The target was the helix-hairpin-helix DNA-binding motif class 1 domain-containing protein.

Target sequence: MGGPAPAANAPGGGAGPPGTTGPAAGAGPTTPVSLNTATPDQLDALPGVGPVLARHIVEYRTRNSGFRSVDELREVNGIGDRRFADLRALVRL

Starting minibinder sequence: DLNIAFTFDPPDNQMTGVFRKGNLKVYMLLGIDKKTKRFAVEAVVEEGGVERHFDFPLPTSKKRLSEKEMIAIIRKYAEKVVAIAEQ

Here is the predicted structure of the unmutated complex.
């Protein structure tokens, strides 16, 4: 079992209090995953990512001293335009 | 022999394959390496919480592979990865 549950504390504390339907108790993505601080397990849990791409994301941010924008996901090996479109709303810096 | 679940992604010019063999869970990605501009197959093999990583650059300099070609390549390298992992 390598995939962690979505972490409530990994994002930048987006306490969205009004979301009475679907609060942070659900398994769904309540906050975007940080590209610059997420663990490989948190990245692996993103839809369509898996362990190969999770490793590529971590390698990219290490080599480039972090992501400067979400658009840089398209520079990661294995992430092209389609996969980027699927992920862009689920991630942040 | 191996029951691989393929996902073909023609816009991104890649294919993934996922399968299990015994205690191994194998995740395969065939796509273009952005640095070399050549196709490569990468694999992660998980067994008992331990991951092993493999990278096989392909000899072809083709810019595109058909779905059938990608399936054949992933099957070939899946057999190789399993053989290595089960040694």
């Amino acid at each position: 079992m390598g995939g962690p549950a979505p972490a409530a504390n990994a994002p930048g504390g987006g306490a969205g209090p009004p979301g009475t339907t679907g609060p942070a108790a659900g398994a769904g993505p309540t906050t975007p995953v940080s590209l610059n601080t997420a663990t490989p397990d948190q990245l692996d849990a993103l839809p369509g990512v898996g362990p190969v791409l999770a490793r590529h994301i971590v390698e990219y941010r290490t080599r480039n001293s972090g992501f400067r924008s979400v658009d840089e996901l398209r520079e990661v090996n294995g992430i092209g335009d389609r996969r980027f479109a699927d992920l862009r709303a689920l991630v942040r810096l | 022999d191996l029951n691989i679940a393929f996902t073909f992604d023609p816009p991104d010019n890649q294919m993934t394959g996922v399968f299990r063999k015994g205690n191994l869970k194998v995740y395969m990605l065939l796509g273009i390496d952005k640095k070399t501009k050549r196709f490569a197959v990468e694999a992660v093999v998980e067994e008992g919480g331990v991951e092993r990583h493999f990278d096989f650059p392909l000899p072809t300099s083709k810019k595109r592979l058909s779905e059938k070609e990608m399936i054949a390549i992933i099957r070939k390298y899946a057999e190789k990865v399993v053989a290595i992992a089960e040694q």

All structures were predicted, and all changes in binding were computed from them rather than measured.

The first variant carried P11A, at a binder loop proline that rested against the target's Arg82. The calculation was indifferent to it, and the starting design was retained. Alanine also packed against Arg82, suggesting that this contact did not require the proline ring.

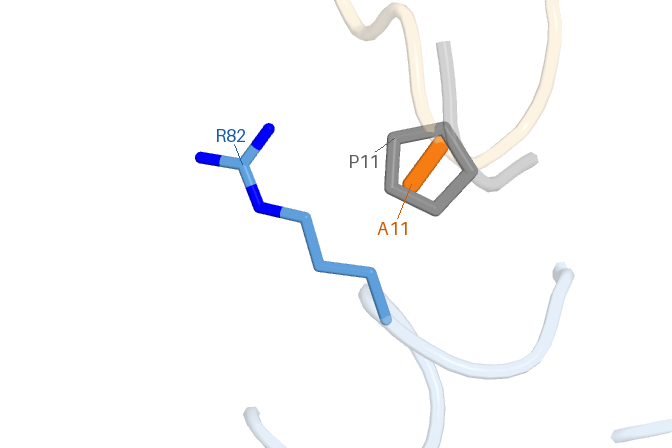
P11A is shown with the old side chain in gray, the new one in orange and the target's Arg82 in blue. Only one of the repeated predictions is pictured each time, with dashes for its possible hydrogen bonds; some don't hold up in repeat predictions, and the text doesn't count them.

In the binder's third strand, Y27R replaced a tyrosine that lay against the target's Pro51. The variant was disfavored and could not be placed on the target with confidence. Aromatic rings often stack well on proline, and a flexible, charged arginine may have been a poor substitute.

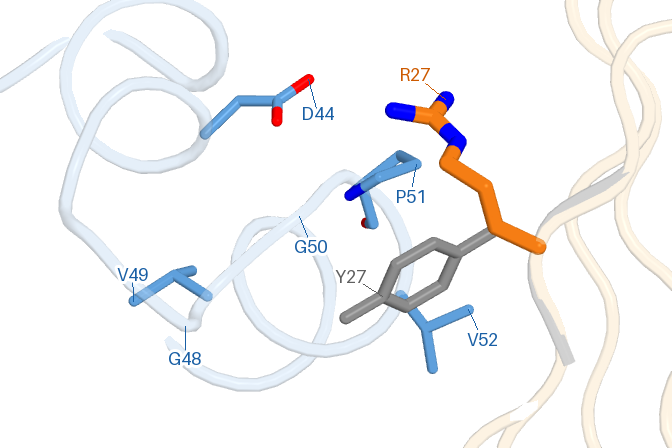
Y27R is overlaid on the earlier design's pose, near the target's Asp44, Pro51 and Val52.

On the same strand, L29N altered a leucine that packed against the target's Val52 and Leu53. The calculation disfavored it. No reliable binding geometry emerged, but a polar amide was probably ill suited to these hydrophobic side chains.

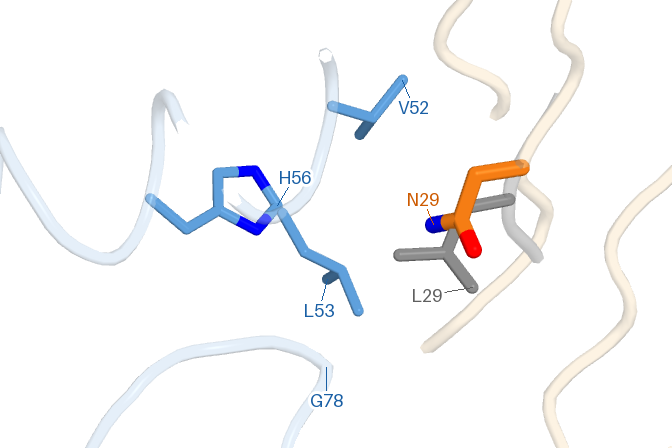
L29N is shown with the target's Val52, Leu53, His56 and Gly78.

K34Y changed a binder loop lysine that hydrogen-bonded to the target backbone at Arg74 and Ile79, packed against Glu75, Val76 and Asn77, and bonded to Asn77 through its own backbone. This variant was disfavored as well. Its placement was uncertain, though a rigid ring may have been unable to follow the target loop as lysine had.

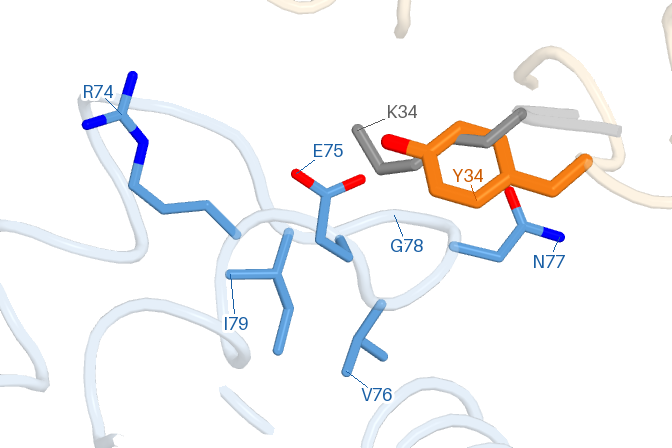
K34Y is shown beside target residues Arg74 through Ile79.

Y27K put lysine in place of the binder tyrosine that covered the target's Pro51. The calculation favored the starting design over it. As with arginine, no dependable pose was found, consistent with a preference for an aromatic face over a long cationic chain.

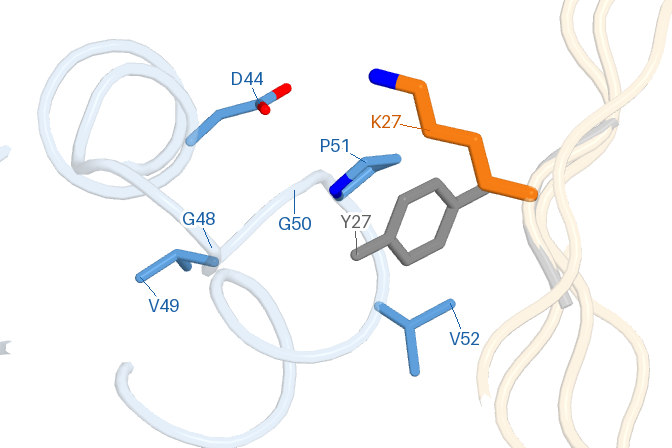
Y27K is overlaid on the earlier design's pose, near the target's Asp44, Pro51 and Val52.

I32V shortened a third-strand isoleucine that only grazed the target's Asn77. The result was neutral, leaving the starting design as the best so far. Valine made the same marginal contact, so the missing methyl group probably mattered little to the interface.

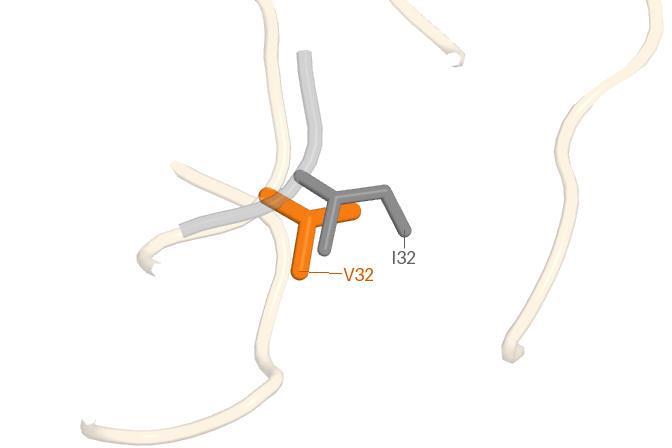
I32V is shown with no target residue close enough to be drawn.

Next to it, G31F added an aromatic side chain where glycine had made no consistent contact with the target. The calculation strongly favored this variant, which became the best design so far. The binder's Phe31 packed against the target's His56 and Asn77, probably filling unused space between a helix and a loop. Elsewhere, the binder's Lys34 gained a hydrogen bond to the backbone of target Val76, and its Glu46 came near the like-charged target Asp44. The binder's Asp12 lost its packing on target Arg82 and its bonds to the backbone of Arg82 and Arg83, losses that the new packing apparently outweighed.

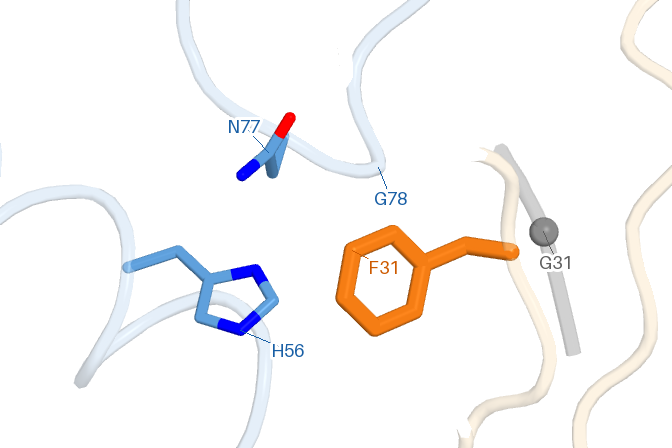
G31F is shown with the target's His56, Asn77 and Gly78.

With Phe31 in place, D33N neutralized a third-strand aspartate that hydrogen-bonded to the target's Asn77. It was neither favored nor disfavored, and was not kept. Asparagine merely brushed Asn77, and the binder's Lys34 lost its bond to target Val76. Added packing of the binder's Leu29 on target Leu53 may have compensated.

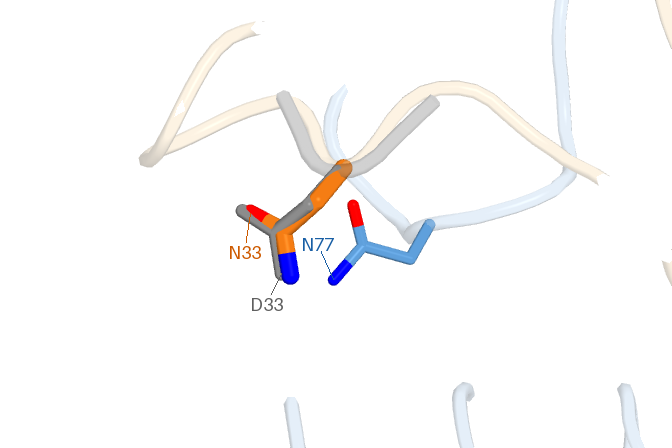
D33N is shown with the target's Asn77.

K34E reversed the charge of the binder lysine that lay along the target loop, bonding to the backbone of Arg74, Val76 and Ile79. The calculation registered little difference, and lysine was retained. Glutamate preserved only the bond from its own backbone to target Asn77, and the binder's Gln14, Phe31 and Glu42 each lost some packing. However, the binder's Pro11 settled against target Arg82 and its Asp12 bonded to the backbone of Asp81 and Arg82, possibly offsetting those losses.

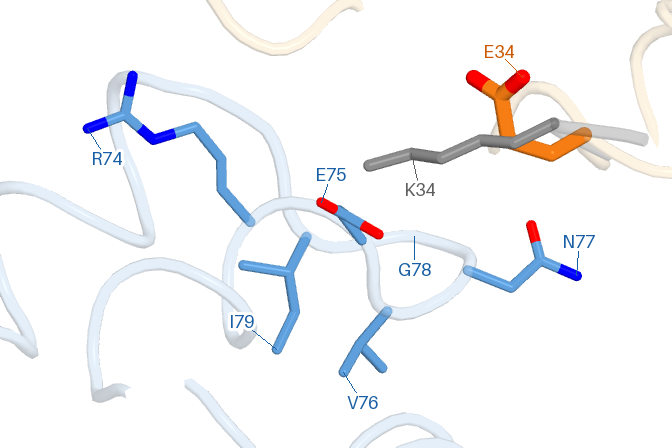
K34E is shown beside target residues Arg74 through Ile79.

P11L introduced leucine at the binder loop proline, which by then scarcely reached the target's Arg82. Predicted binding was essentially unchanged, and proline stayed. Leucine was equally peripheral, again suggesting a tolerant position. The binder's Leu29 gained packing on target Leu53, while its Lys34 lost the bond to target Val76.

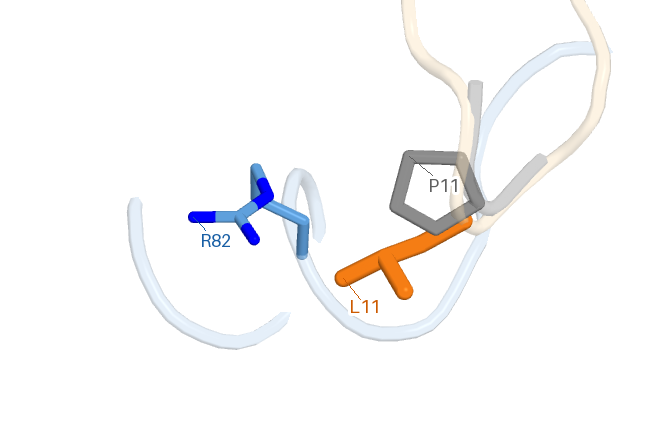
P11L is shown with the target's Arg82.

K35R exchanged a binder loop lysine that sat near the like-charged Arg63 of the target. The calculation showed no preference, so the mutation was dropped. Arginine had no lasting contact with the target, implying that the original repulsion had cost little.

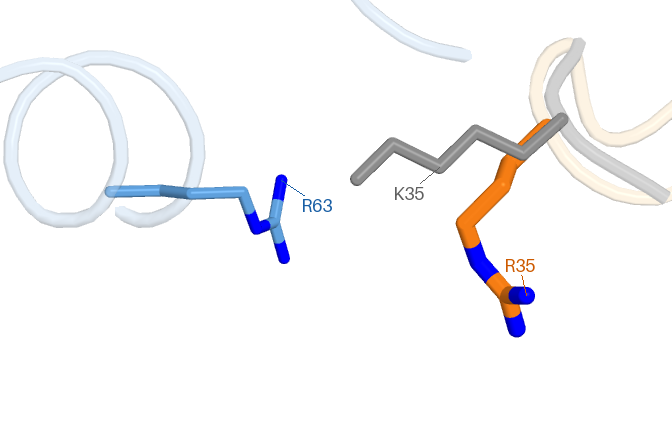
K35R is shown with the target's Arg63.

In the fourth strand, E46R reversed the charge of the binder glutamate close to the target's Asp44. This variant was favored and became the best design so far. Arginine formed a salt bridge with Asp44 and packed on target Pro51, while the binder's Glu51 no longer lay near Asp44. Relief of repulsion and the new contacts could each have contributed.

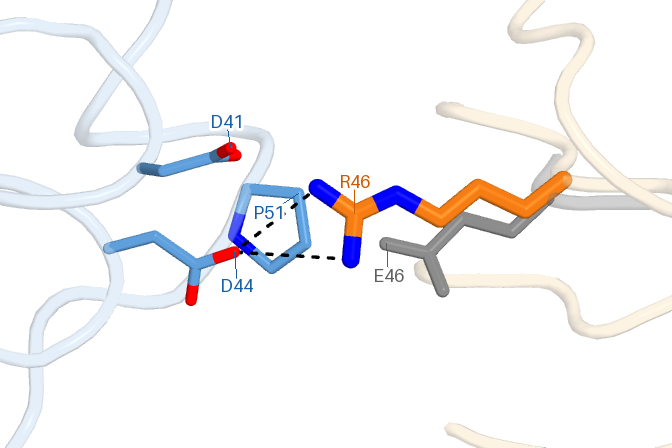
E46R is shown with the target's Asp41, Asp44 and Pro51.

On the design carrying Phe31 and Arg46, K34Q replaced the lysine that bonded to the target backbone at Arg74 and Ile79 and packed from Glu75 to Asn77. The calculation disfavored the change. Glutamine bonded to the backbone of Arg74 and Val76 and kept its main-chain bond to Asn77, but lost Ile79 and packed only on Glu75. A poorer fit may have been responsible, although the contacts did not explain why glutamate had been tolerated in an earlier design.

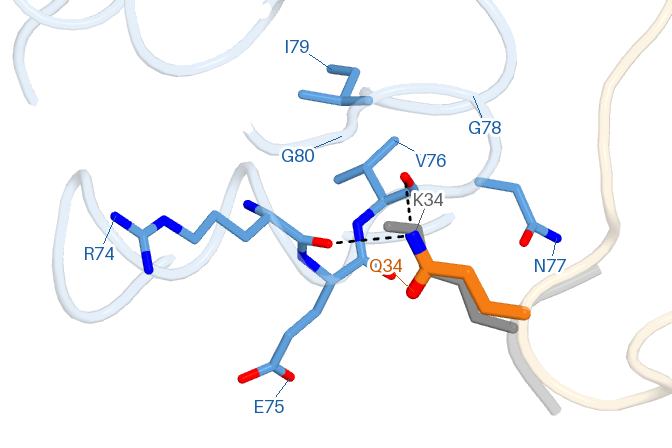
K34Q is shown beside target residues Arg74 through Gly80.

R46Y substituted tyrosine for the binder arginine that paired with the target's Asp44 and leaned on Pro51. The two designs fared about equally, and arginine remained. Tyrosine kept the Pro51 packing without the salt bridge, suggesting that the earlier gain owed more to removing glutamate and covering the proline than to the ion pair.

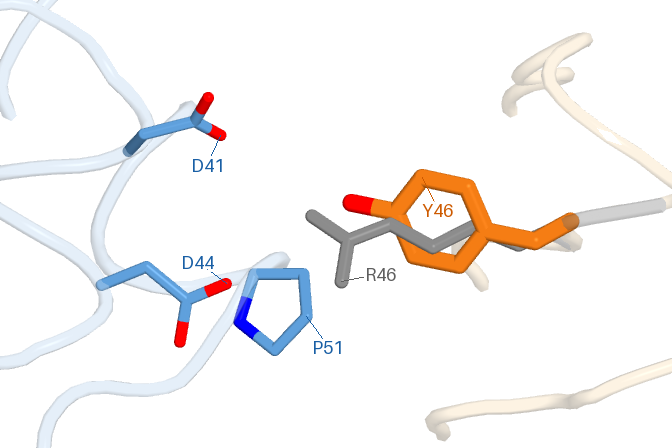
R46Y is shown with the target's Asp41, Asp44 and Pro51.

L29A trimmed the third-strand leucine, which in this design packed only against the target's Val52. The mutation was neutral in the calculation and was not carried forward. Alanine still reached Val52, so a small nonpolar group appeared sufficient, at least with Phe31 nearby on the binder.

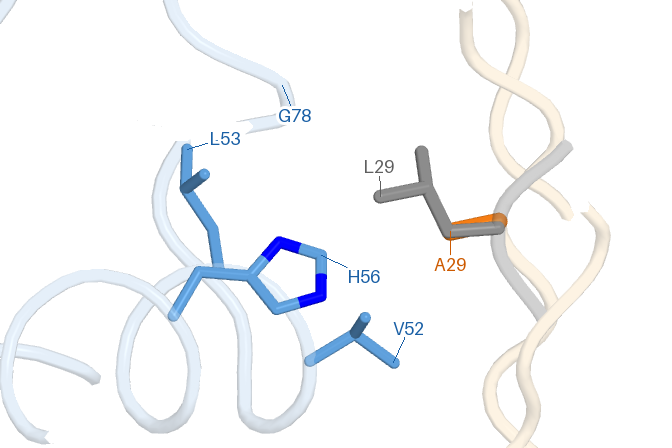
L29A is shown with the target's Val52, Leu53, His56 and Gly78.

L29R placed a long, charged side chain at the same leucine facing target Val52. It was strongly disfavored. Arginine packed on the target's Val52 and Leu53 and hydrogen-bonded to the backbone of Gly48 and Val49, but also approached the target's Arg83. Repulsion and the cost of burying a charge beside hydrophobic residues probably outweighed the added bonds.

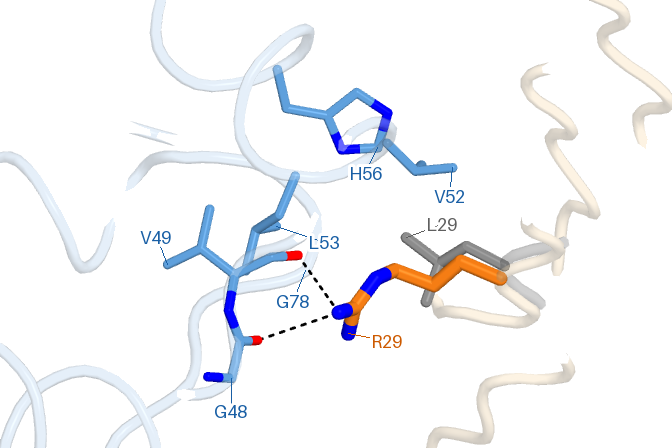
L29R is shown with target residues including Gly48, Val49, Val52 and Leu53.

E42N converted a fourth-strand glutamate, which hydrogen-bonded to and packed against the target's His56, into a shorter, neutral residue. The calculation favored it, making this the best design so far. Asparagine preserved both kinds of contact, while the binder's Asp12 regained its bond to the backbone of target Arg83 and its Lys35 came near target Arg63. The direct contacts did not explain the gain, though an uncharged group may have been cheaper to shield from water.

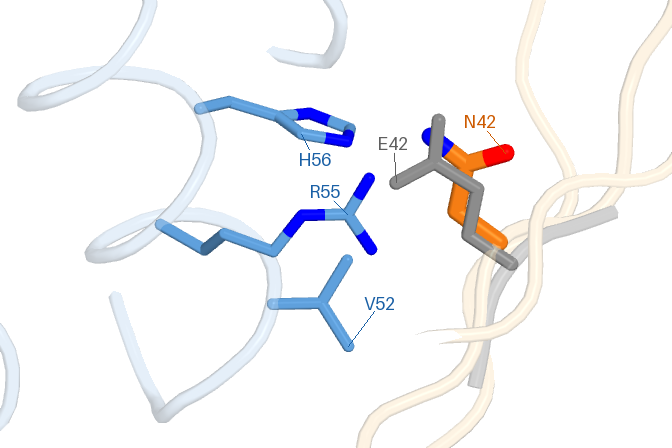
E42N is shown with the target's Val52, Arg55 and His56.

L29P put proline in place of the binder leucine, which now touched both Val52 and Leu53 of the target. The variant was disfavored by the calculation. Proline held only Val52 and, lacking a backbone amide hydrogen, may have disturbed the strand. Although the binder's Phe31 gained packing on target Gly78, its Asp9 and Asp12 lost their respective salt bridge and hydrogen bond to target Arg83, and Asp12 approached the like-charged target Asp81.

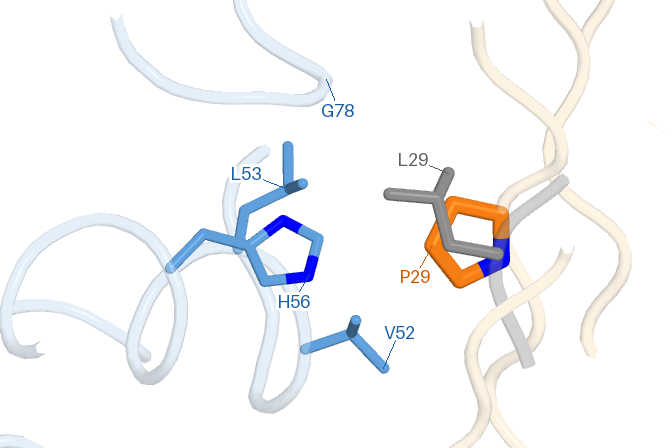
L29P is shown with the target's Val52, Leu53, His56 and Gly78.

The best design overall combined G31F, E46R and E42N. It was strongly favored over the starting design, and its interface was predicted with confidence.

Final sequence: DLNIAFTFDPPDNQMTGVFRKGNLKVYMLLFIDKKTKRFAVNAVVREGGVERHFDFPLPTSKKRLSEKEMIAIIRKYAEKVVAIAEQ

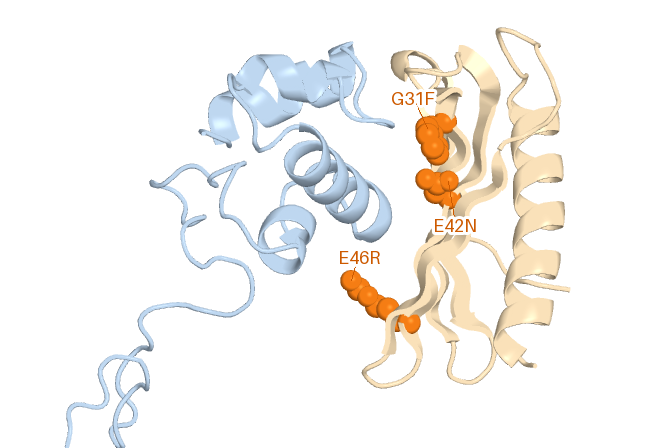
The final complex is shown with the target in pale blue, the binder in pale orange and the side chains from G31F, E42N and E46R as orange spheres.

Taken together, the predictions favored a binder whose strands covered the target's Pro51, Val52, Leu53 and His56 with largely uncharged side chains. Phenylalanine at binder position 31, spanning the target's His56 and Asn77, gave the largest gain. Around it, the preferred residues were tyrosine at 27, nonpolar leucine or alanine at 29, and neutral, hydrogen-bonding asparagine at 42. Position 46 was served by either arginine or tyrosine reaching target Pro51. The binder's Lys34 engaged the target backbone around Asn77 and was never improved upon, although its positive charge did not appear essential. Binder positions 11, 32, 33 and 35 tolerated the changes tried, while contacts made by its Asp9, Asp12, Gln14, Val44, His53 and Asp55 went untested. The predictions argued against an acid at 46 beside target Asp44, cationic residues at 27, tyrosine or glutamine at 34, and polar, charged or strand-breaking residues at 29.